Mutating a nanobody against the chemotaxis protein CheW

The target was CheW from Zooshikella, possibly just one domain of it: MDKQYLCFHLNGEYFVHSVSSIREVMPYLEPTPVPGSPDIVEGVLNIRGNVVSIISAQKLFNLNKSQTSVDSCIIIFDSQSDLYGLSVDAVDEIVTFNQSKMHVSEAENDLSKSPFIRGTVKHSKGLLIIVDFMNLLVIEQNTLRGG

The starting nanobody, numbered sequentially like the target, was: QVQLQESGGGLVAAGGSLRLSCAASGNTRSIFQMGWYRQAPGKERELVASITRIGSTYYADSVKGRFTISRDNAKNTVYLAMASLKPEDTAVYYCAAMDFKLKPPELLKEEDYDYWGQGTQVTVSS

Modelled complex:
Amino acid sequence: MDKQYLCFHLNGEYFVHSVSSIREVMPYLEPTPVPGSPDIVEGVLNIRGNVVSIISAQKLFNLNKSQTSVDSCIIIFDSQSDLYGLSVDAVDEIVTFNQSKMHVSEAENDLSKSPFIRGTVKHSKGLLIIVDFMNLLVIEQNTLRGG
Amino acid sequence: QVQLQESGGGLVAAGGSLRLSCAASGNTRSIFQMGWYRQAPGKERELVASITRIGSTYYADSVKGRFTISRDNAKNTVYLAMASLKPEDTAVYYCAAMDFKLKPPELLKEEDYDYWGQGTQVTVSS
Repeated sequence: MDKQYLCFHLNGEYFVHSVSSIREVMPYLEPTPVPGSPDIVEGVLNIRGNVVSIISAQKLFNLNKSQTSVDSCIIIFDSQSDLYGLSVDAVDEIVTFNQSKMHVSEAENDLSKSPFIRGTVKHSKGLLIIVDFMNLLVIEQNTLRGG
Repeated sequence: QVQLQESGGGLVAAGGSLRLSCAASGNTRSIFQMGWYRQAPGKERELVASITRIGSTYYADSVKGRFTISRDNAKNTVYLAMASLKPEDTAVYYCAAMDFKLKPPELLKEEDYDYWGQGTQVTVSS
């Protein structure tokens, strides 16, 4: 069964995430830092009355090389209990592929060892790295509460 | 608040070439996709080509291989290079733009475009 994924860029690589948990994509805005927050948390933004924590995807993957640019974006994820944002280098478009075409054999890559990496798929756009950030809110909540 | 201004339309002989420009102003950072529609006399408006903010393109089958969409991010301008023009390409060409939509490009419809220019006439003589 074909599913839809949002394609985005980190450090020159194409990443995809299922659209089912994505509420919106917006141009990057500088978040307000929160004292005492973890390094991966850039800060917070008020998005139509909701205070939303903004997490750096680059720092989440320990990639520290990219500068914020005019192409930088925030992907807003909607979990059952809260909203959070993920800052990325750029957002491209929605792509469609069947999950059965995914390859999970890239265990020797540092990115493939991440708890968020699900696999890769070859697509007309190139090699796409499939990620699932749905556990990210749990990790972020525990980190913010000291847990 | 995005404003779009087309230019570059005109009269051209069959087999000729023409380049349309669309300059965007206002809150242009909110634009994720721009494109060109056209409307021939007595016909419905149809998508010609579109381009995302990082350069992914889509073309209607009737123009593939003859038309090229491109963008200049520094000028907030999108171009449509039209080659091998045919009388059937005669139409008013409209620039259009949209905020990000959670749809694949091939499923985007006219109703998804948020901002429209006034149009520029392209006439291809036989």

Every structure and binding outcome here was computed from a model of the interface, and none was measured.

The first trial made the mutation F32H in the binder's CDR1. Taken alone, it was predicted to bind more tightly than the starting design. The phenylalanine had rested against the target's V25, P27 and C73. The histidine instead lay against target D92 and hydrogen-bonded to its backbone. A ring that can also hydrogen-bond probably suited this strand better than a purely hydrophobic one. This variant became the baseline.

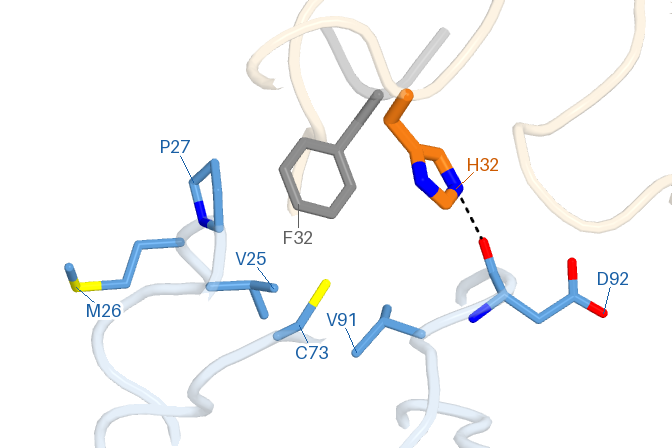
F32H near target V25, P27, C73 and D92, with the old side chain gray, the new one orange and target residues blue. Here and below, any dashes link polar atoms that lie close in one sampled model; the text goes by what most predictions agree on, which may be fewer bonds.

The second trial made P105G+L107F in CDR3. Its predicted affinity was far lower than the baseline's. Binder P105 had sat against target E93, and L107 had only grazed target Q4. The variant could not be placed reliably, so we had no new contacts to read. Glycine may have loosened a loop that proline held in shape, but the phenylalanine could also have been responsible.

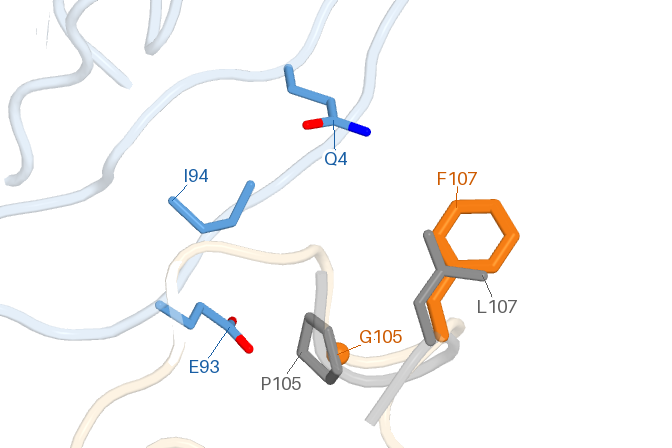
P105G+L107F with target Q4, E93 and I94.

Next came Y58N in CDR2 with K103I+L107D in CDR3. Predicted affinity improved. Binder position 58 made no lasting contact either way, while 103 and 107 still just brushed target I94 and Q4, respectively. The changes were elsewhere: binder S56 gained a hydrogen bond to target K125, binder E106 gained one to target T96, and binder F100 lost touch with target I94. The benefit may have been indirect, and we could not assign it to one mutation. All three were carried forward.

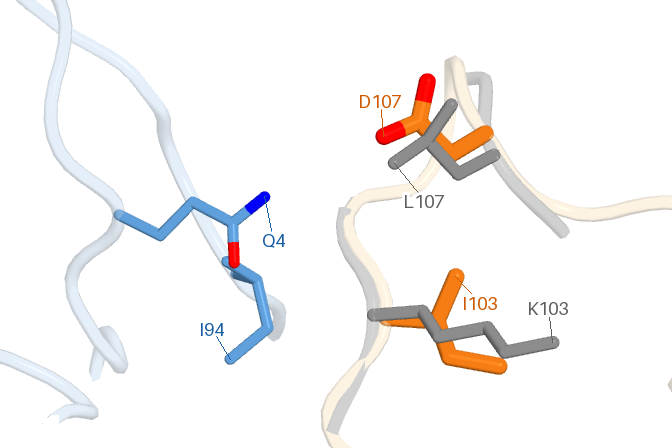
K103I+L107D with target Q4 and I94.

The fourth trial combined R29N+Q33T+I54L+D99P, spanning all three CDRs. As a set, these were expected to bind more tightly than the baseline. Binder R29 had hydrogen-bonded to the backbone of target Y28, whereas asparagine leaned on target V70. Leucine at 54 kept the isoleucine's contacts with target H9 and D92 and added A90. Positions 33 and 99 had no stable contact before or after.

Meanwhile, binder H32 gained a hydrogen bond to the backbone of target V91, binder L102 settled against target I94, and binder P104 left target Q4. A closer fit along the target's strand from A90 to I94 was a plausible explanation, though no mutation was isolated. This became the baseline.

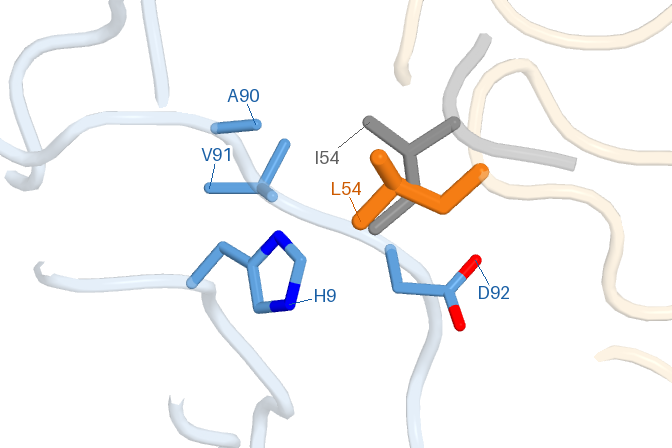
I54L with target H9, A90, V91 and D92.

The fifth trial returned to CDR1 with H32N. The modelled affinity fell far below the baseline's. Asparagine kept the hydrogen bond to the backbone of target D92, but lost the one to V91 and the ring's packing against D92. CDR2 shifted too: binder T52 moved from target D92 to E93, and binder L54 left target A90 and D92 for Y14. So polarity alone was apparently insufficient, and histidine's shape seemed to matter as well.

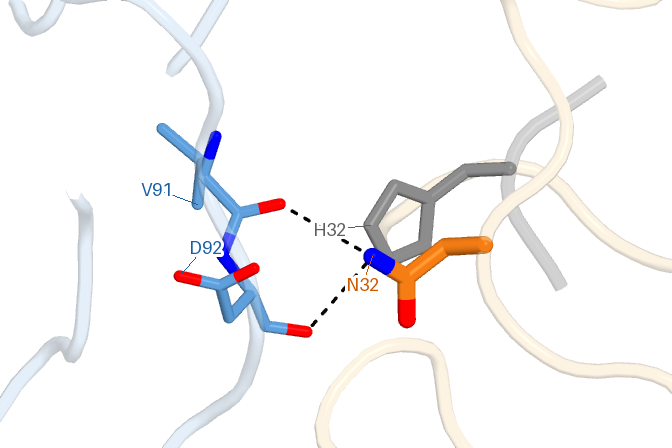
H32N with target V91 and D92.

Then came H32V+R53N+L102F+P105K. Predicted affinity worsened sharply, and no dependable complex emerged. In the baseline, binder H32 bonded to the target's backbone, R53 by now formed a salt bridge with target D71, L102 nestled against target L6, I22 and I94, and P105 skimmed target E93 and I94. Valine's side chain cannot hydrogen-bond and asparagine has no charge, so lost polar contacts were likely suspects, but the mutations could not be separated.

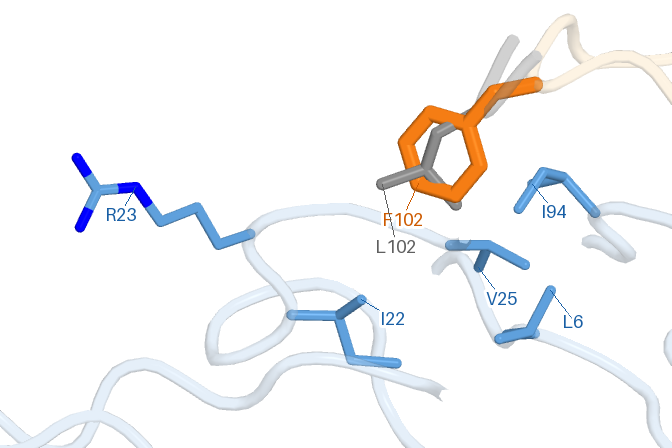
L102F with target L6, I22, V25 and I94.

The seventh trial paired R53K in CDR2 with Y113W in CDR3. Together, they were predicted to hold the target more tightly than the baseline. Lysine kept arginine's salt bridge to target D71, so either positive side chain could serve that acid. Neither aromatic residue at binder position 113 touched the target consistently. The contacts did not explain the gain. Both mutations joined the baseline.

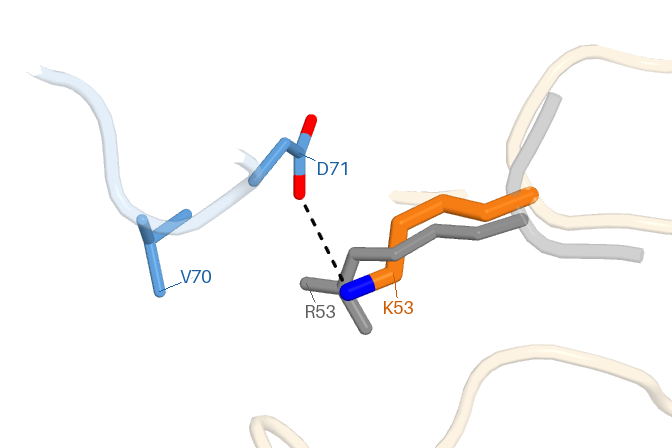
R53K with target V70 and D71.

The eighth trial made N29T+L102I+P104T. Its affinity, as computed, was much lower than the baseline's. Threonine at binder position 29 lost the contact with target V70. Isoleucine at 102 stayed on target I94 but traded L6 for V19, and threonine at 104 kept target I94 and added Q4. Those new contacts may have been poor substitutes for V70 and L6, or the loop may have missed its rigid proline.

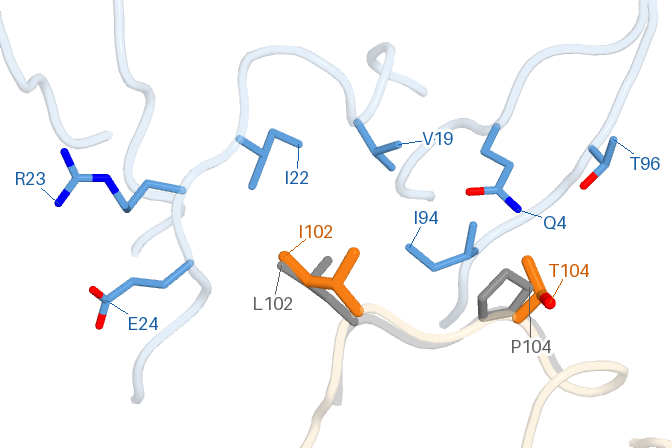
L102I+P104T with target Q4, V19, I22 and I94.

For the ninth trial, the mutations were T52S+P105L. Predicted affinity dropped steeply. Serine at binder position 52 preserved threonine's hydrogen bond to target D92 but, lacking the methyl group, no longer pressed against it. Leucine at 105 brushed only target E93, where proline had also brushed I94. Binder S56 gained a hydrogen bond to target E93, while binder H32 lost its bond to the D92 backbone. Either mutation might have disturbed the fit around D92.

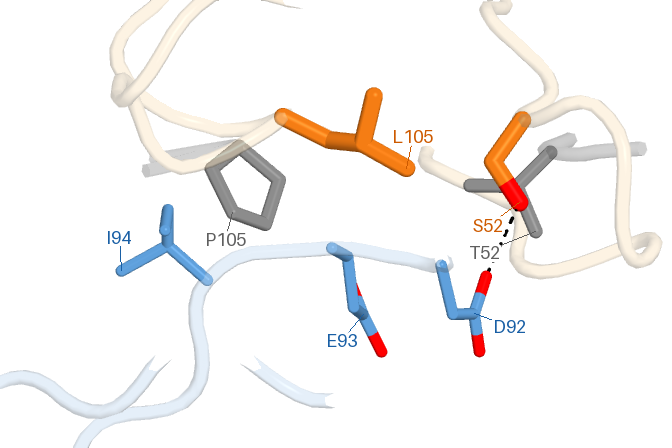
T52S+P105L with target D92, E93 and I94.

The tenth trial made L54Y+F100I+L102V. This combination was expected to bind far less tightly than the baseline, and its position on the target was uncertain. Binder L54 had lain against target A90 and D92, F100 against target L6, V25 and V91, and L102 against target L6 and I94. Shrinking both CDR3 side chains may have left that hydrophobic patch poorly covered, and tyrosine may have crowded the CDR2 site.

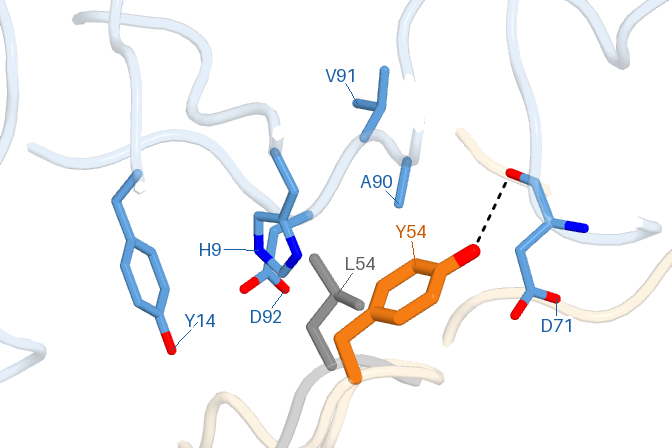
L54Y with target H9, Y14, A90 and D92.

The eleventh trial made F100Y+L102F. Its predicted affinity was well below the baseline's. Tyrosine at binder position 100 kept target V25 and V91, lost L6, and hydrogen-bonded to the backbone of D92, while binder H32 lost its own bond there. Phenylalanine at 102 kept target L6 and I94 and spread onto V19, I22 and V25. Binder N58 and P105 also gained contacts with target E93. Notice that broader contact did not help, perhaps because tyrosine competed with the histidine, or because the added bulk shifted the loop.

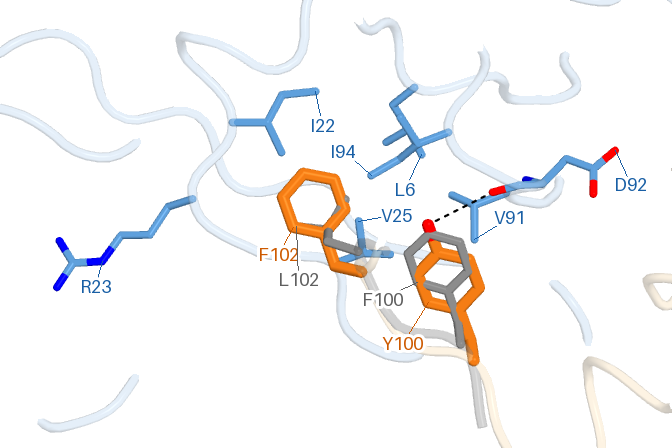
F100Y+L102F with target L6, I22, V25, V91, D92 and I94.

Next was T52S+L54V+S56M, all in CDR2. Modelled affinity worsened greatly. Serine at binder position 52 now hardly reached target D92, and valine at 54 kept D92 but exchanged A90 for H9. Methionine at 56 lay against target E93 and K125, without serine's hydrogen bonds to D92 and K125. In CDR3, binder F100 and P105 picked up target E93, P104 picked up target Q4, and L102 lost target I94. Those charged target residues probably needed hydroxyl partners more than extra hydrophobic contact.

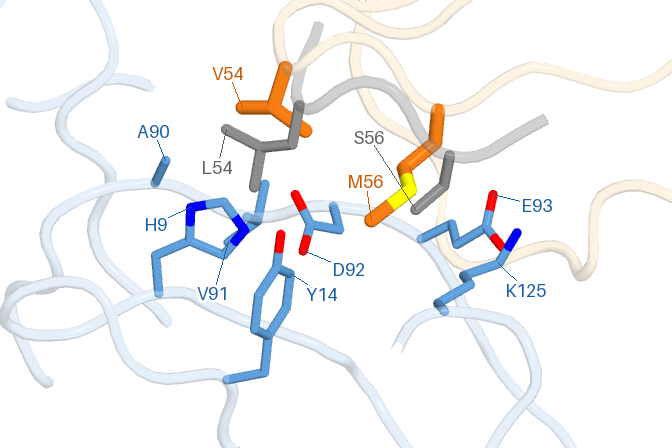
L54V+S56M with target H9, A90, D92, E93 and K125.

The thirteenth trial was the reversion H32F. Taken alone, it was predicted to bind much less tightly than the baseline, with no trustworthy placement on the target. Phenylalanine's ring cannot make histidine's hydrogen bonds to the backbone of target V91 and D92. The starting design had accommodated it, so the interface may since have come to depend on those bonds.

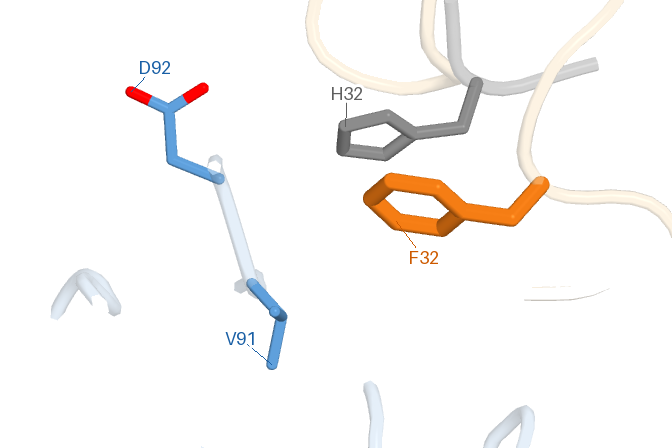
H32F with target V91 and D92.

The fourteenth trial made H32F+P99G+P104L+W113Y. The computed affinity was far lower than the baseline's, and the binding orientation was unresolved. Besides the histidine, this removed binder P104, which had rested on target I94, and P99 and W113, which had no persistent target contact. Since H32F by itself had already caused a large predicted loss, we learned little about the others.

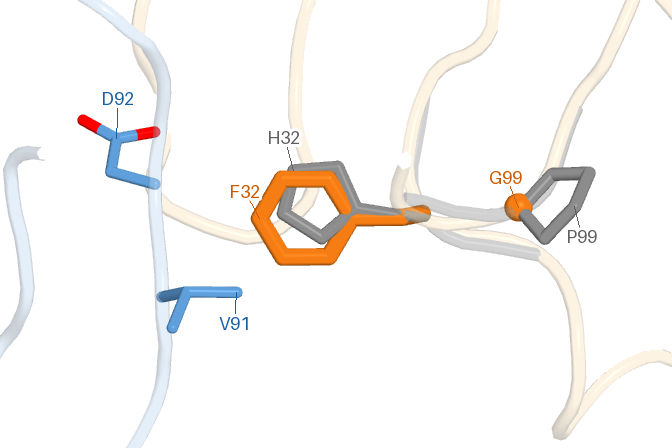
H32F+P99G near target V91 and D92, with the variant laid onto the earlier design's pose.

Then came N29Y+L54F+S56T+F100R. Predicted affinity declined heavily, and the model found no convincing complex. Binder N29 had touched target V70, L54 had touched target A90 and D92, and S56 had bonded to target D92 and K125. Arginine at 100 would bring a charge to the hydrophobic target residues L6, V25 and V91. That was a likely mismatch, though the other side chains all grew and could have contributed.

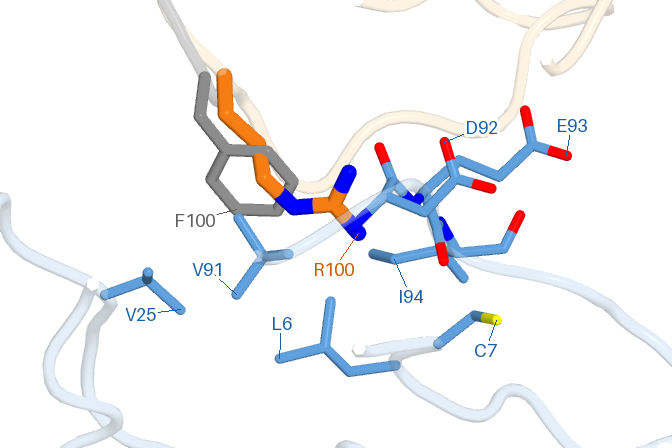
F100R near target L6, V25, V91 and I94, with the variant laid onto the earlier design's pose.

The sixteenth trial made E106N in CDR3. On its own, it was expected to bind about as tightly as the baseline. Glutamate's hydrogen bond to target T96 disappeared, and the shorter asparagine found no regular partner, while binder P105 settled against target E93. The bond probably contributed little, or the proline contact offset its loss. The baseline kept E106.

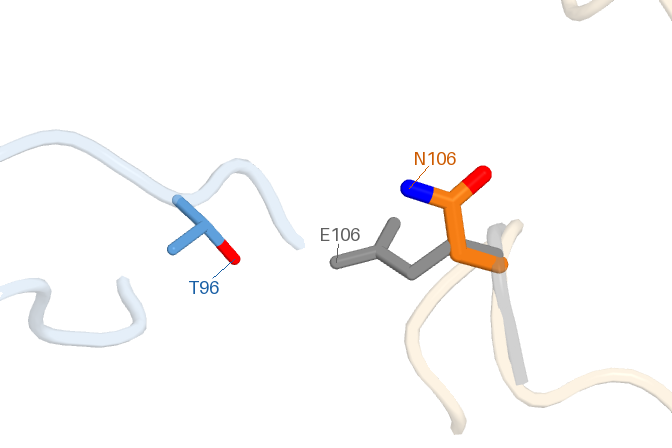
E106N with target T96.

The best design overall came from the seventh trial and carried R29N+F32H+Q33T+R53K+I54L+Y58N+D99P+K103I+L107D+Y113W. It had a confidently modelled interface and was predicted to bind far better than the start.

Its sequence was: QVQLQESGGGLVAAGGSLRLSCAASGNTNSIHTMGWYRQAPGKERELVASITKLGSTNYADSVKGRFTISRDNAKNTVYLAMASLKPEDTAVYYCAAMPFKLIPPEDLKEEDWDYWGQGTQVTVSS

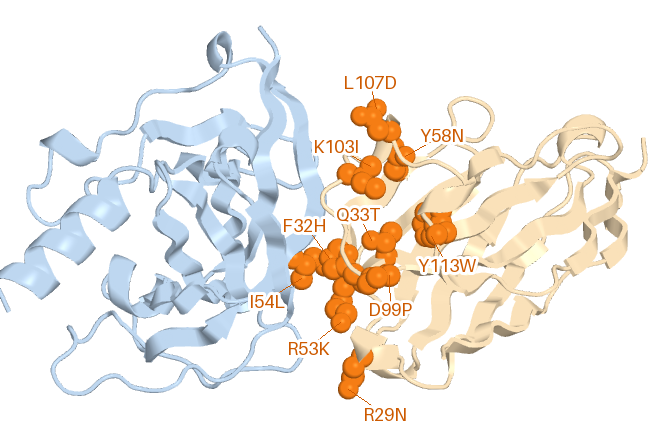
The whole final complex, with the target pale blue, the binder pale orange and side chains that differ from the start as orange spheres.

So what did this target want? The predictions favored a binder organized around target D92 and its strand. The clearest preference, supported by single mutations, was histidine at binder position 32, bonding to the backbone of target V91 and D92. Around it, they favored small hydroxyl side chains at binder T52 and S56 for target D92 and K125, leucine at 54 against target A90, and a positive charge at 53 for target D71. On the hydrophobic side, they favored binder F100 and L102 across target L6, V25, V91 and I94, with binder P104 on I94 and N29 on target V70. Binder E106's bond to target T96 appeared dispensable.

The predictions argued against replacing the histidine with phenylalanine or asparagine. More tentatively, because these mutations came in groups, they argued against trimming binder T52, giving up the hydroxyl at 56, resizing the side chains at 54, 100 and 102, placing a polar group at 100, or removing the prolines at 104 and 105.